A protein surface that mixes exposed hydrophobic groups with clusters of charge poses two problems for a binder, which has to cover the former while finding partners for the latter. The site considered here, on a NUDIX hydrolase from Oceanithermus, is of this kind: a strand bearing aromatic and methionine side chains lies between lysine- and arginine-rich patches and a pair of glutamates.

The target sequence was: MAEGRTPKTSKRTAHRGPKAKLKRKVTSAGGVVFRGCRKPRVLLIMPAKGKRRRWSLPKGRVEPGERYWQTARREVKEETGVNVKVLDPIERVRYYFMAHDDEGVEVNKRVHYFLMRYEGGELRPQVEEVRQVRWFPVEEAERLLAFENERRVFRAALERWRKRCKQATR

The starting design was an 80-residue minibinder: RSIYDKDFTDEDFQEIQRLLDNARKAKGKDKKKYAKELEKALEEKGLTEKQAKVFVRIYVNRGNDFSADYMVDMLYYGSR

Modelled complex:
């Protein structure tokens, strides 16, 4: 029997089997991509969707069979066009939002962020998902990031980047 | 913005943001009061009772720092 029974909205949704869940988990991975040591720059994206234009870190959903660092590298390449070396895990961010496509469904989202070094490639925004991709001086990036959890990730990443830059000049 | 698209005017965002800020800062009875006013305001703009309650649970009671306009954006256009 095909799973073709269409659940009616709101009606007994709490009692229906697998489609009665009011909560959903989503896992993504992304990165903080730096280039340069003396005047470091960081890669930010502006999402294509939504009415507000906001700068954000590149990230995307984990696919079956991927390790989180592989997802992060793939999503940075897809969204921005750049090649990177994944260095360190930085921090996992968690937040909640209300699902766009399911009434009343709470989404519990986790994002695994990694420190990354730029390794080449030209900026090519992924037209349907990304409106702009730009390099920013790190001194500007914190105020441009729209969300405190991403600002926290950025601060941790920058601290590690500066440490790596100092070690490389030893 | 059209009510059919569940769009919010700038005045709507200002009112929702005010209620949200007050609810986040308040405690006890005052928090419940602002949370209920927020639910009513959202329902008046077209959210269902269920959506309004979920909104309050997520954006008043959890540590999110999202603004009212971004949270509405996510509802209509999806989260990235």
């Amino acid at each position: 029997m095909a799973e073709g029974r269409t659940p009616k909205t709101s009606k007994r949704t709490a009692h229906r089997g697998p489609k009665a869940k009011l909560k959903r988990k989503v896992t993504s991975a992304g990165g903080v991509v730096f280039r340069g040591c003396r005047k470091p720059r960081v890669l930010l994206i502006m999402p294509a969707k939504g009415k507000r234009r906001r700068w954000s870190l590149p990230k995307g959903r984990v696919e079956p069979g991927e390790r989180y660092w592989q997802t992060a590298r793939r999503e940075v390449k897809e969204e921005t066009g750049v090649n990177v070396k994944v260095l360190d895990p930085i921090e996992r961010v968690r937040y909640y939002f209300m699902a766009h496509d399911d009434e009343g469904v709470e989404v519990n989202k986790r994002v695994h962020y990694f420190l990354m070094r730029y390794e080449g490639g030209e900026l090519r925004p992924q037209v349907e998902e990304v409106r702009q991709v730009r390099w920013f001086p790190v001194e500007e990036a914190e105020r441009l990031l729209a969300f405190e959890n991403e600002r926290r990730v950025f601060r941790a990443a920058l601290e590690r980047w500066r440490k790596r830059c100092k070690q490389a000049t030893r | 913005r059209s009510i059919y698209d569940k769009d919010f005017t700038d005045e709507d965002f200002q009112e929702i943001q005010r209620l949200l800020d007050n609810a986040r800062k308040a405690k006890g009875k005052d928090k419940k009061k602002y949370a209920k006013e927020l639910e009513k305001a959202l329902e008046e703009k077209g959210l269902t009772e269920k959506q309004a309650k979920v909104f309050v649970r997520i954006y008043v009671n959890r540590g999110n720092d999202f603004s009212a306009d971004y949270m509405v954006d996510m509802l209509y256009y999806g989260s990235r």

All structures were models, and every gain, loss or preservation of binding was assessed by computation rather than experiment.

In the starting model, the binder's third helix lay across the target's Tyr96, Phe97 and Met98, with Arg57 and the nearby Arg62 paired to the target's Glu106. On the fourth helix, Asp69 and Asp73 formed salt bridges with the target's Arg54. The binder's terminal Arg80 reached the target's Glu79.

The first variant combined Y70F and R80Q and was predicted to bind far more weakly. The binder's Tyr70 had rested against the target's Arg54 and Phe147, while Arg80 had supplied its salt bridge and hydrogen bonds to the backbone of the target's Leu57 and Lys59. Glutamine lacks arginine's charge and reach, and phenylalanine lacks tyrosine's hydroxyl. The variant could not be placed reliably, and either loss may have been responsible.

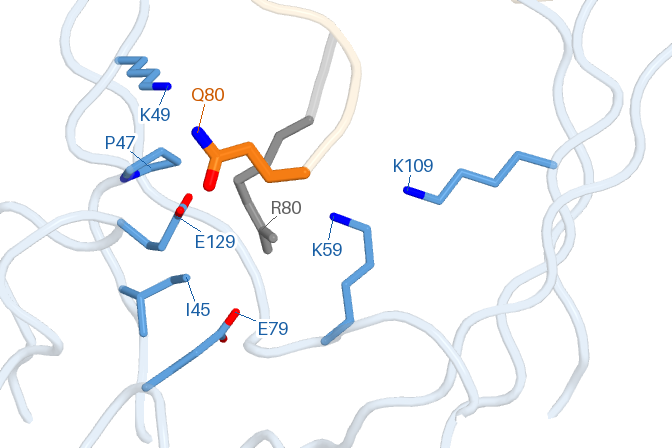
R80Q near the target's Ile45, Pro47, Lys59 and Glu79, with the old side chain in gray, the new one in orange and target residues in blue. The close-ups each come from a single predicted structure, whose polar contacts are dashed; the discussion ignores those that don't recur across predictions.

With I58E, computed binding also fell sharply. Ile58, on the binder's third helix, had nestled among the target's Tyr96, Phe97, Met98 and Glu106. No dependable model of the new complex emerged, but a carboxylate here would probably be both stripped of water and repelled by Glu106.

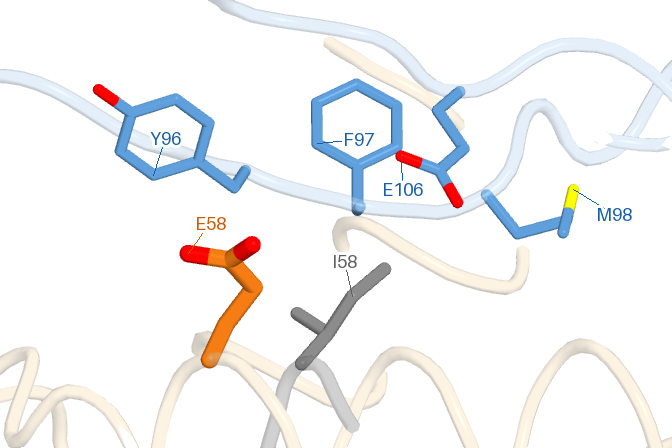
I58E beside the target's Tyr96, Phe97, Met98 and Glu106.

Q51K left predicted binding essentially unchanged. Lysine touched the target's Met98 and Glu103 as glutamine had, without forming a salt bridge, and the binder's Tyr4 picked up a contact with the target's Arg52. One flexible side chain apparently stood in for another, and the starting design was retained.

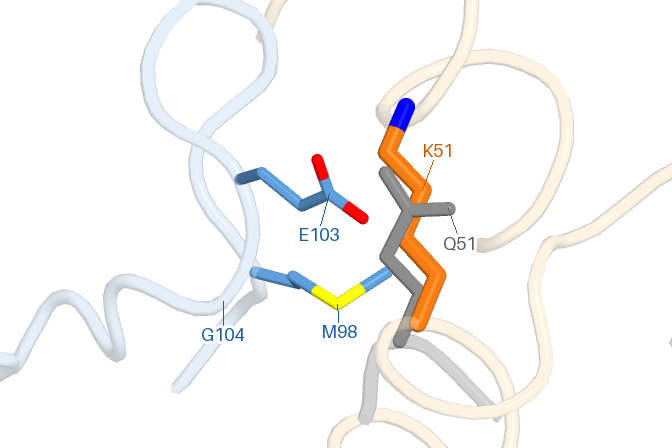
Q51K with the target's Met98, Glu103 and Gly104.

Y77L likewise made little difference to computed binding and was not kept. Tyr77, on the binder's fourth helix, had leaned on the target's Gly50 and Lys51, whereas leucine met Phe147 as the binder settled into a different position. The binder's Tyr76 now reached Gly50, but its Tyr59 lost a hydrogen bond to the Met98 backbone. Such exchanges may have roughly cancelled.

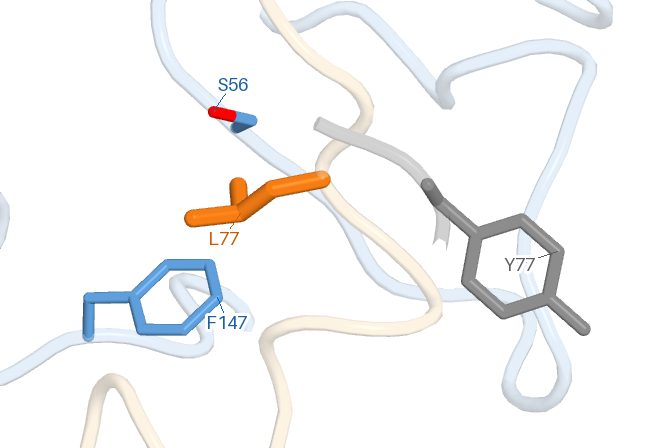
Y77L near the target's Ser56 and Phe147, with the old binder superimposed on the new pose.

The R1E variant was predicted to bind more weakly. The binder's first residue had made no persistent contact with the target, and the variant's placement was uncertain, so the contacts offer no explanation.

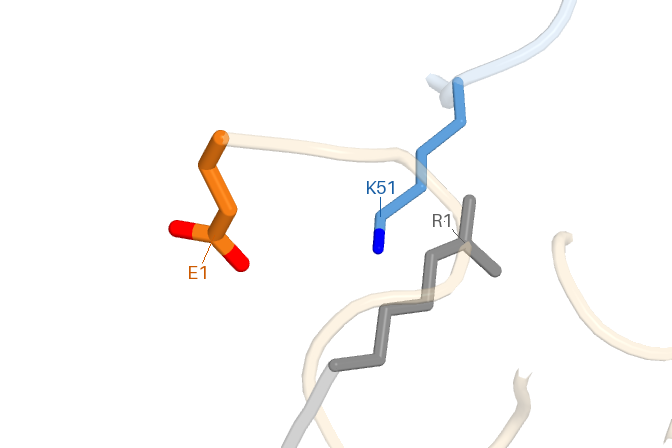
R1E and the target's Lys51, with the variant overlaid on the earlier design's pose.

When Q51Y, D73S, M74Q and Y77H were introduced together, computed binding went down and the binding mode became uncertain. The binder's Asp73 had paired with the target's Arg54 and hydrogen-bonded to the Lys51 backbone, and serine could not reproduce that salt bridge. Glutamine also put a polar group where Met74 had covered the target's Phe97. Both are plausible costs, though inseparable from the ring added at position 51 and the smaller ring at 77.

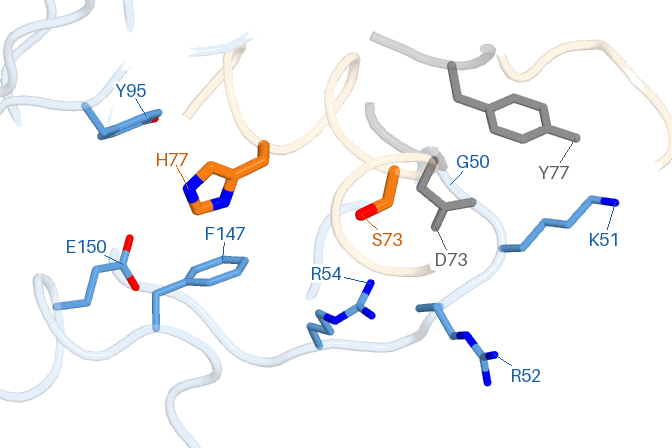
Y77H and D73S near the target's Gly50, Lys51, Arg52 and Arg54, with the variant overlaid on the earlier design's pose.

V54E lowered computed binding. The binder's Val54, a helical turn from Ile58, had fitted against the target's Met98 and Gly104. The variant had no well-defined pose, but a longer, charged side chain would be expected to suit this close approach poorly, especially near the target's Glu103 and Glu106.

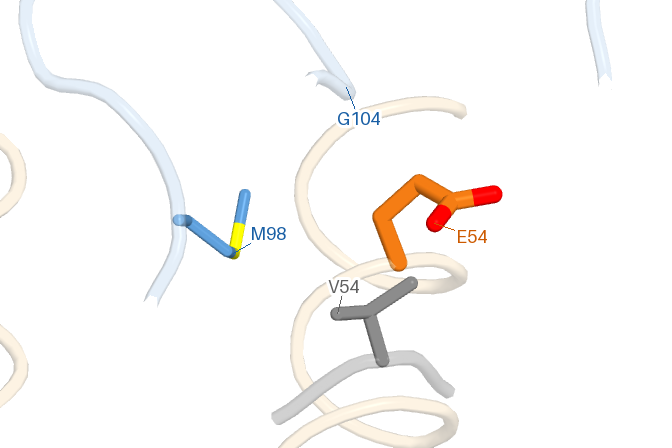
V54E beside the target's Met98 and Gly104.

Weaker binding was also predicted for I58F. Phenylalanine preserved the hydrophobic character of isoleucine, yet the complex could no longer be modelled with assurance. The space bounded by the target's Tyr96, Phe97, Met98 and Glu106 may be too shallow for a ring.

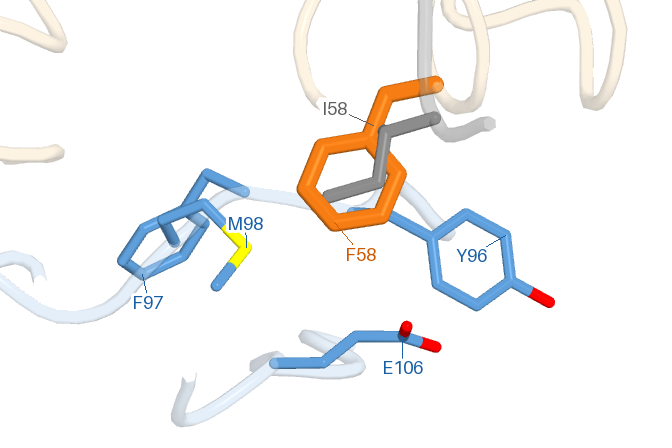
I58F among the target's Tyr96, Phe97, Met98 and Glu106.

A variant carrying F55Q, I58L, D73N and G78A was predicted to bind more weakly, again without a trustworthy pose. It removed the binder's Phe55 ring from the target's Met98, altered the branching at position 58 and neutralized a partner of the target's Arg54. Gly78 had only grazed the target's His100. Any of these mutations could have contributed.

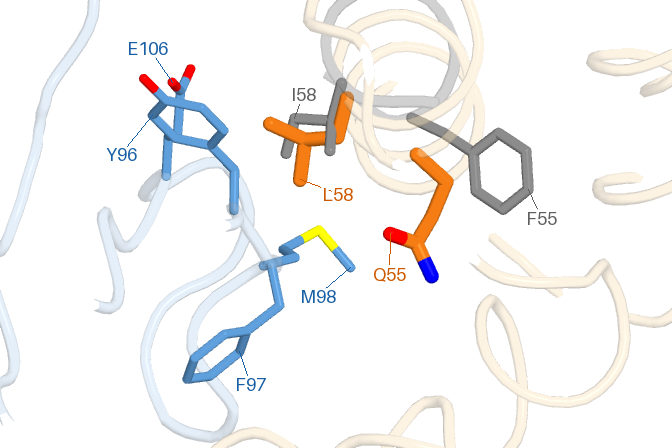
I58L and F55Q with the target's Tyr96, Phe97, Met98 and Glu106.

Combining I58F with D65E, F66K and L75V brought a large drop in computed binding. The binder's Phe66 had contacted the target's Tyr95 and Phe147, and Leu75 had contacted Met98, while Asp65 was peripheral. The new arrangement was unresolved. Since I58F alone had cost less, the other mutations probably added to the loss, perhaps by exchanging an aromatic contact for a charge and shortening a hydrophobic side chain.

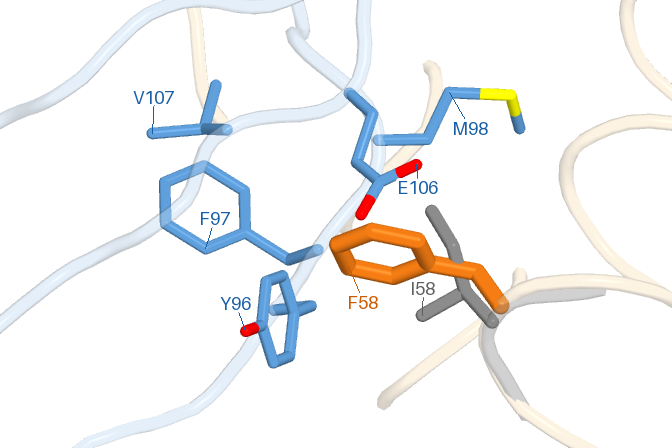
I58F near the target's Tyr96, Phe97, Met98 and Glu106, with the variant overlaid on the earlier design's pose.

The variant with Y4K, K32E, I58V and Y76Q was predicted to bind more tightly and became the best design so far. The binder's Val58 kept contact with the target's Tyr96, Phe97 and Glu106 but gave up Met98, against which the binder's Tyr59 now lay. Lys4 reached the target's His100, which Gln76 only brushed, as tyrosine had, and position 32 remained outside the interface. Valine retains isoleucine's β-branching with less bulk, which fits the idea of a shallow site, but the gain belongs to all four mutations together.

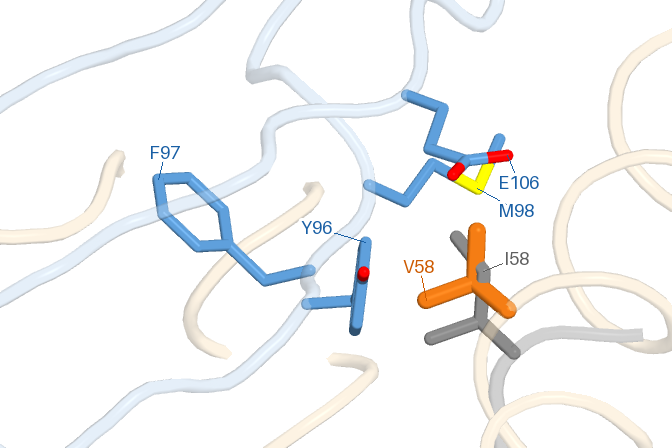
I58V against the target's Tyr96, Phe97, Met98 and Glu106.

Adding F13M, R62M, L75W and G78D to this design reduced computed binding. The binder's Met62 still touched the target's Tyr96 and Glu106 but could not form arginine's salt bridge, and Met13 lost phenylalanine's contact with the target's Arg52. Trp75 lay against the target's Met98 and His100 without leucine's backbone hydrogen bond to the latter. Asp78 gained a salt bridge to the target's Lys109, apparently too little to offset the other changes.

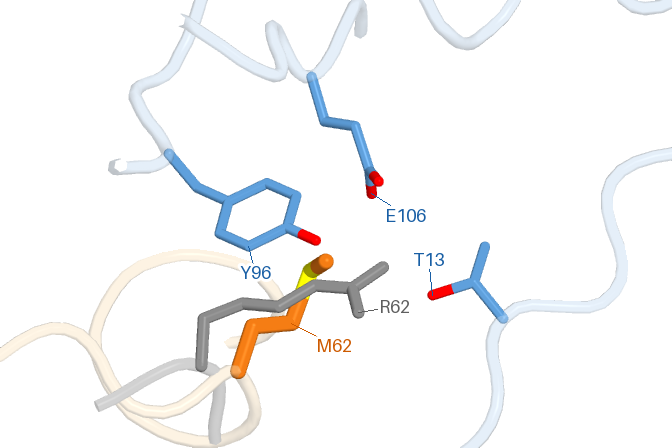
R62M beside the target's Tyr96 and Glu106.

Predicted binding held about level with L75F, Q76L, Y77T and R80Y, which were not carried forward. Phe75 and Leu76 behaved much like their predecessors, while Thr77 kept the target's Gly50 but lost Lys51. Tyr80 abandoned arginine's salt bridge to the target's Glu79 and instead engaged Phe97 and the His100 backbone. The binder also moved, bringing its Asp10 into a salt bridge with the target's Lys51. Arg80 could thus be replaced in this setting, possibly because other contacts compensated.

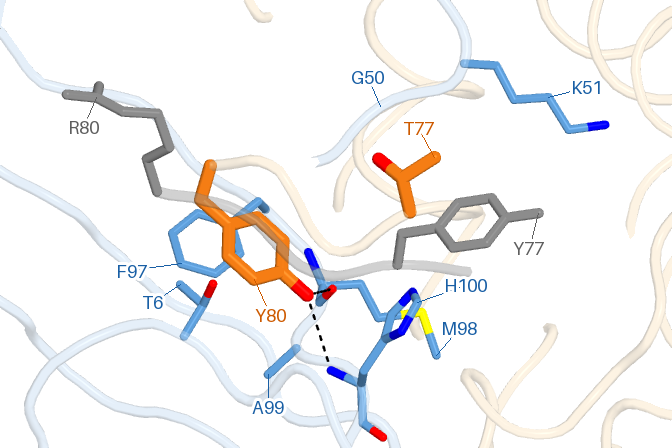
R80Y and Y77T with the target's Gly50, Lys51, Phe97 and His100.

V54T and S79R together raised computed binding, and both were incorporated into the best design so far. Threonine, close to valine in shape, preserved the contacts with the target's Met98 and Gly104, and the binder's Val58 regained Met98, although Gln51 lost it and Lys4 left His100. Where serine had touched only the target's Phe97, Arg79 also lay along Tyr95 and hydrogen-bonded to it. This broader contact may have helped, despite placing a positive charge near the target's Lys59 and Lys109, but neither mutation was tested alone.

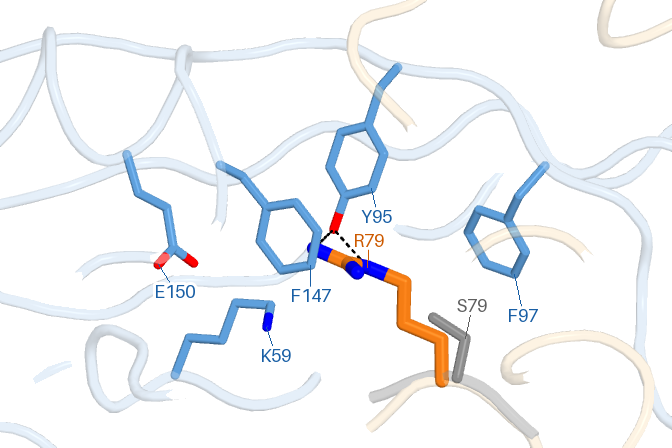
S79R near the target's Lys59, Tyr95, Phe97 and Phe147.

The single mutation Q51H was predicted to weaken binding greatly. Histidine kept glutamine's contact with the target's Glu103 and added a hydrogen bond to it, while the binder's Thr48 lost its own bond to that residue and Lys4 returned to His100. A rigid ring may fit here less readily than glutamine or lysine, but these small exchanges do not account for the size of the effect.

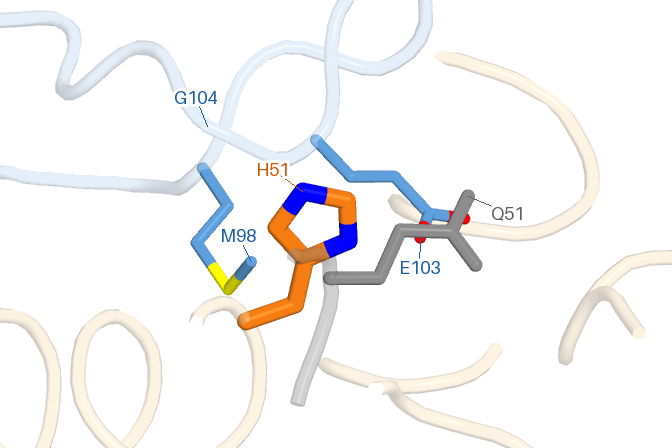
Q51H with the target's Met98, Glu103 and Gly104.

Computed binding went down with D7L and R80L. Position 7 had no lasting contact in the best design so far, and leucine there only skimmed the target's Lys51. Leu80 moved onto the target's Tyr95 and Phe97, while the binder's Arg79 left those rings and took over the salt bridge with the target's Glu79. The tail had in effect swapped roles, losing Arg80's hydrogen bonds to the target's Leu57 and Lys109, which may explain part of the decline.

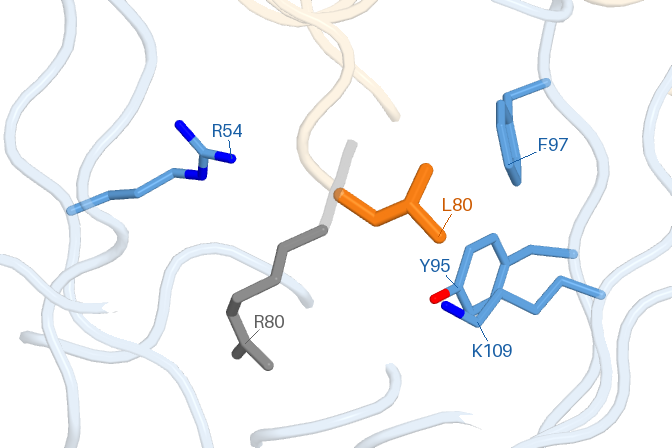
R80L near the target's Tyr95, Phe97 and Lys109, with the old binder superimposed on the new pose.

The R79D variant was predicted to bind more tightly and was adopted. The binder's Arg79 had sat close to the target's positively charged Lys59 and Lys109, whereas aspartate formed salt bridges with Arg61 and Lys109 and still touched Phe97. Replacing repulsion with attraction probably outweighed the lost contacts with Tyr95.

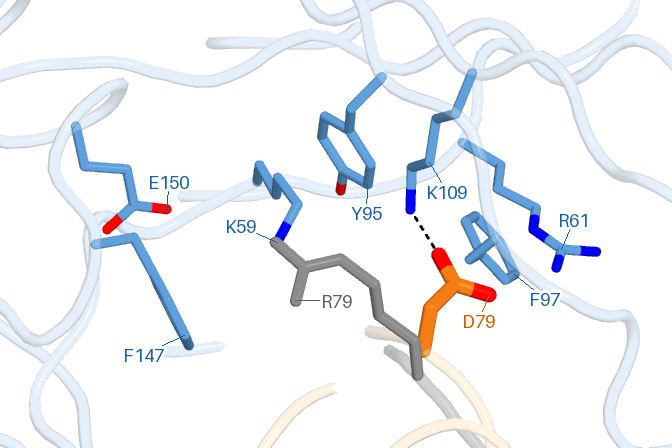
R79D among the target's Lys59, Arg61, Tyr95, Phe97 and Lys109.

This was the best design overall, differing from the start by Y4K, K32E, V54T, I58V, Y76Q and S79D. It was predicted to bind far more tightly than the starting design, with a confidently modelled interface.

Its sequence was: RSIKDKDFTDEDFQEIQRLLDNARKAKGKDKEKYAKELEKALEEKGLTEKQAKTFVRVYVNRGNDFSADYMVDMLQYGDR

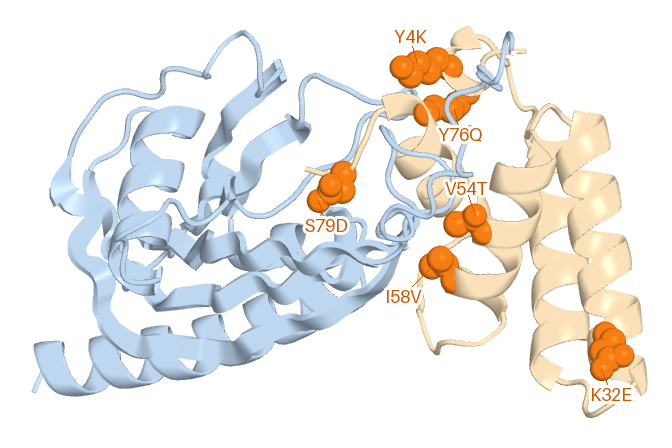
The final complex, with the target in pale blue, the binder in pale orange and the side chains that differ from the start as orange spheres.

Taken together, the predictions favored close, uncharged cover for the target's Tyr95 to Met98 stretch. That meant compact β-branched side chains at binder positions 54 and 58, supported by Phe55, Tyr59, Met74 and Leu75, with Phe66 and Tyr70 against the target's Phe147. Around this core, the favored design matched charge locally: Arg57 and Arg62 faced the target's Glu106, Asp69 and Asp73 its Arg54, Asp79 its Arg61 and Lys109, and Arg80 its Glu79. Of these charged positions, only 79 was tested in isolation, and Arg80 proved replaceable in one combination. Position 77 tolerated leucine, and position 51 accepted flexible glutamine or lysine. The predictions argued against glutamate at 1, 54 or 58, phenylalanine at 58 and histidine at 51, and they preferred aspartate to arginine where the binder's tail met the target's basic patch.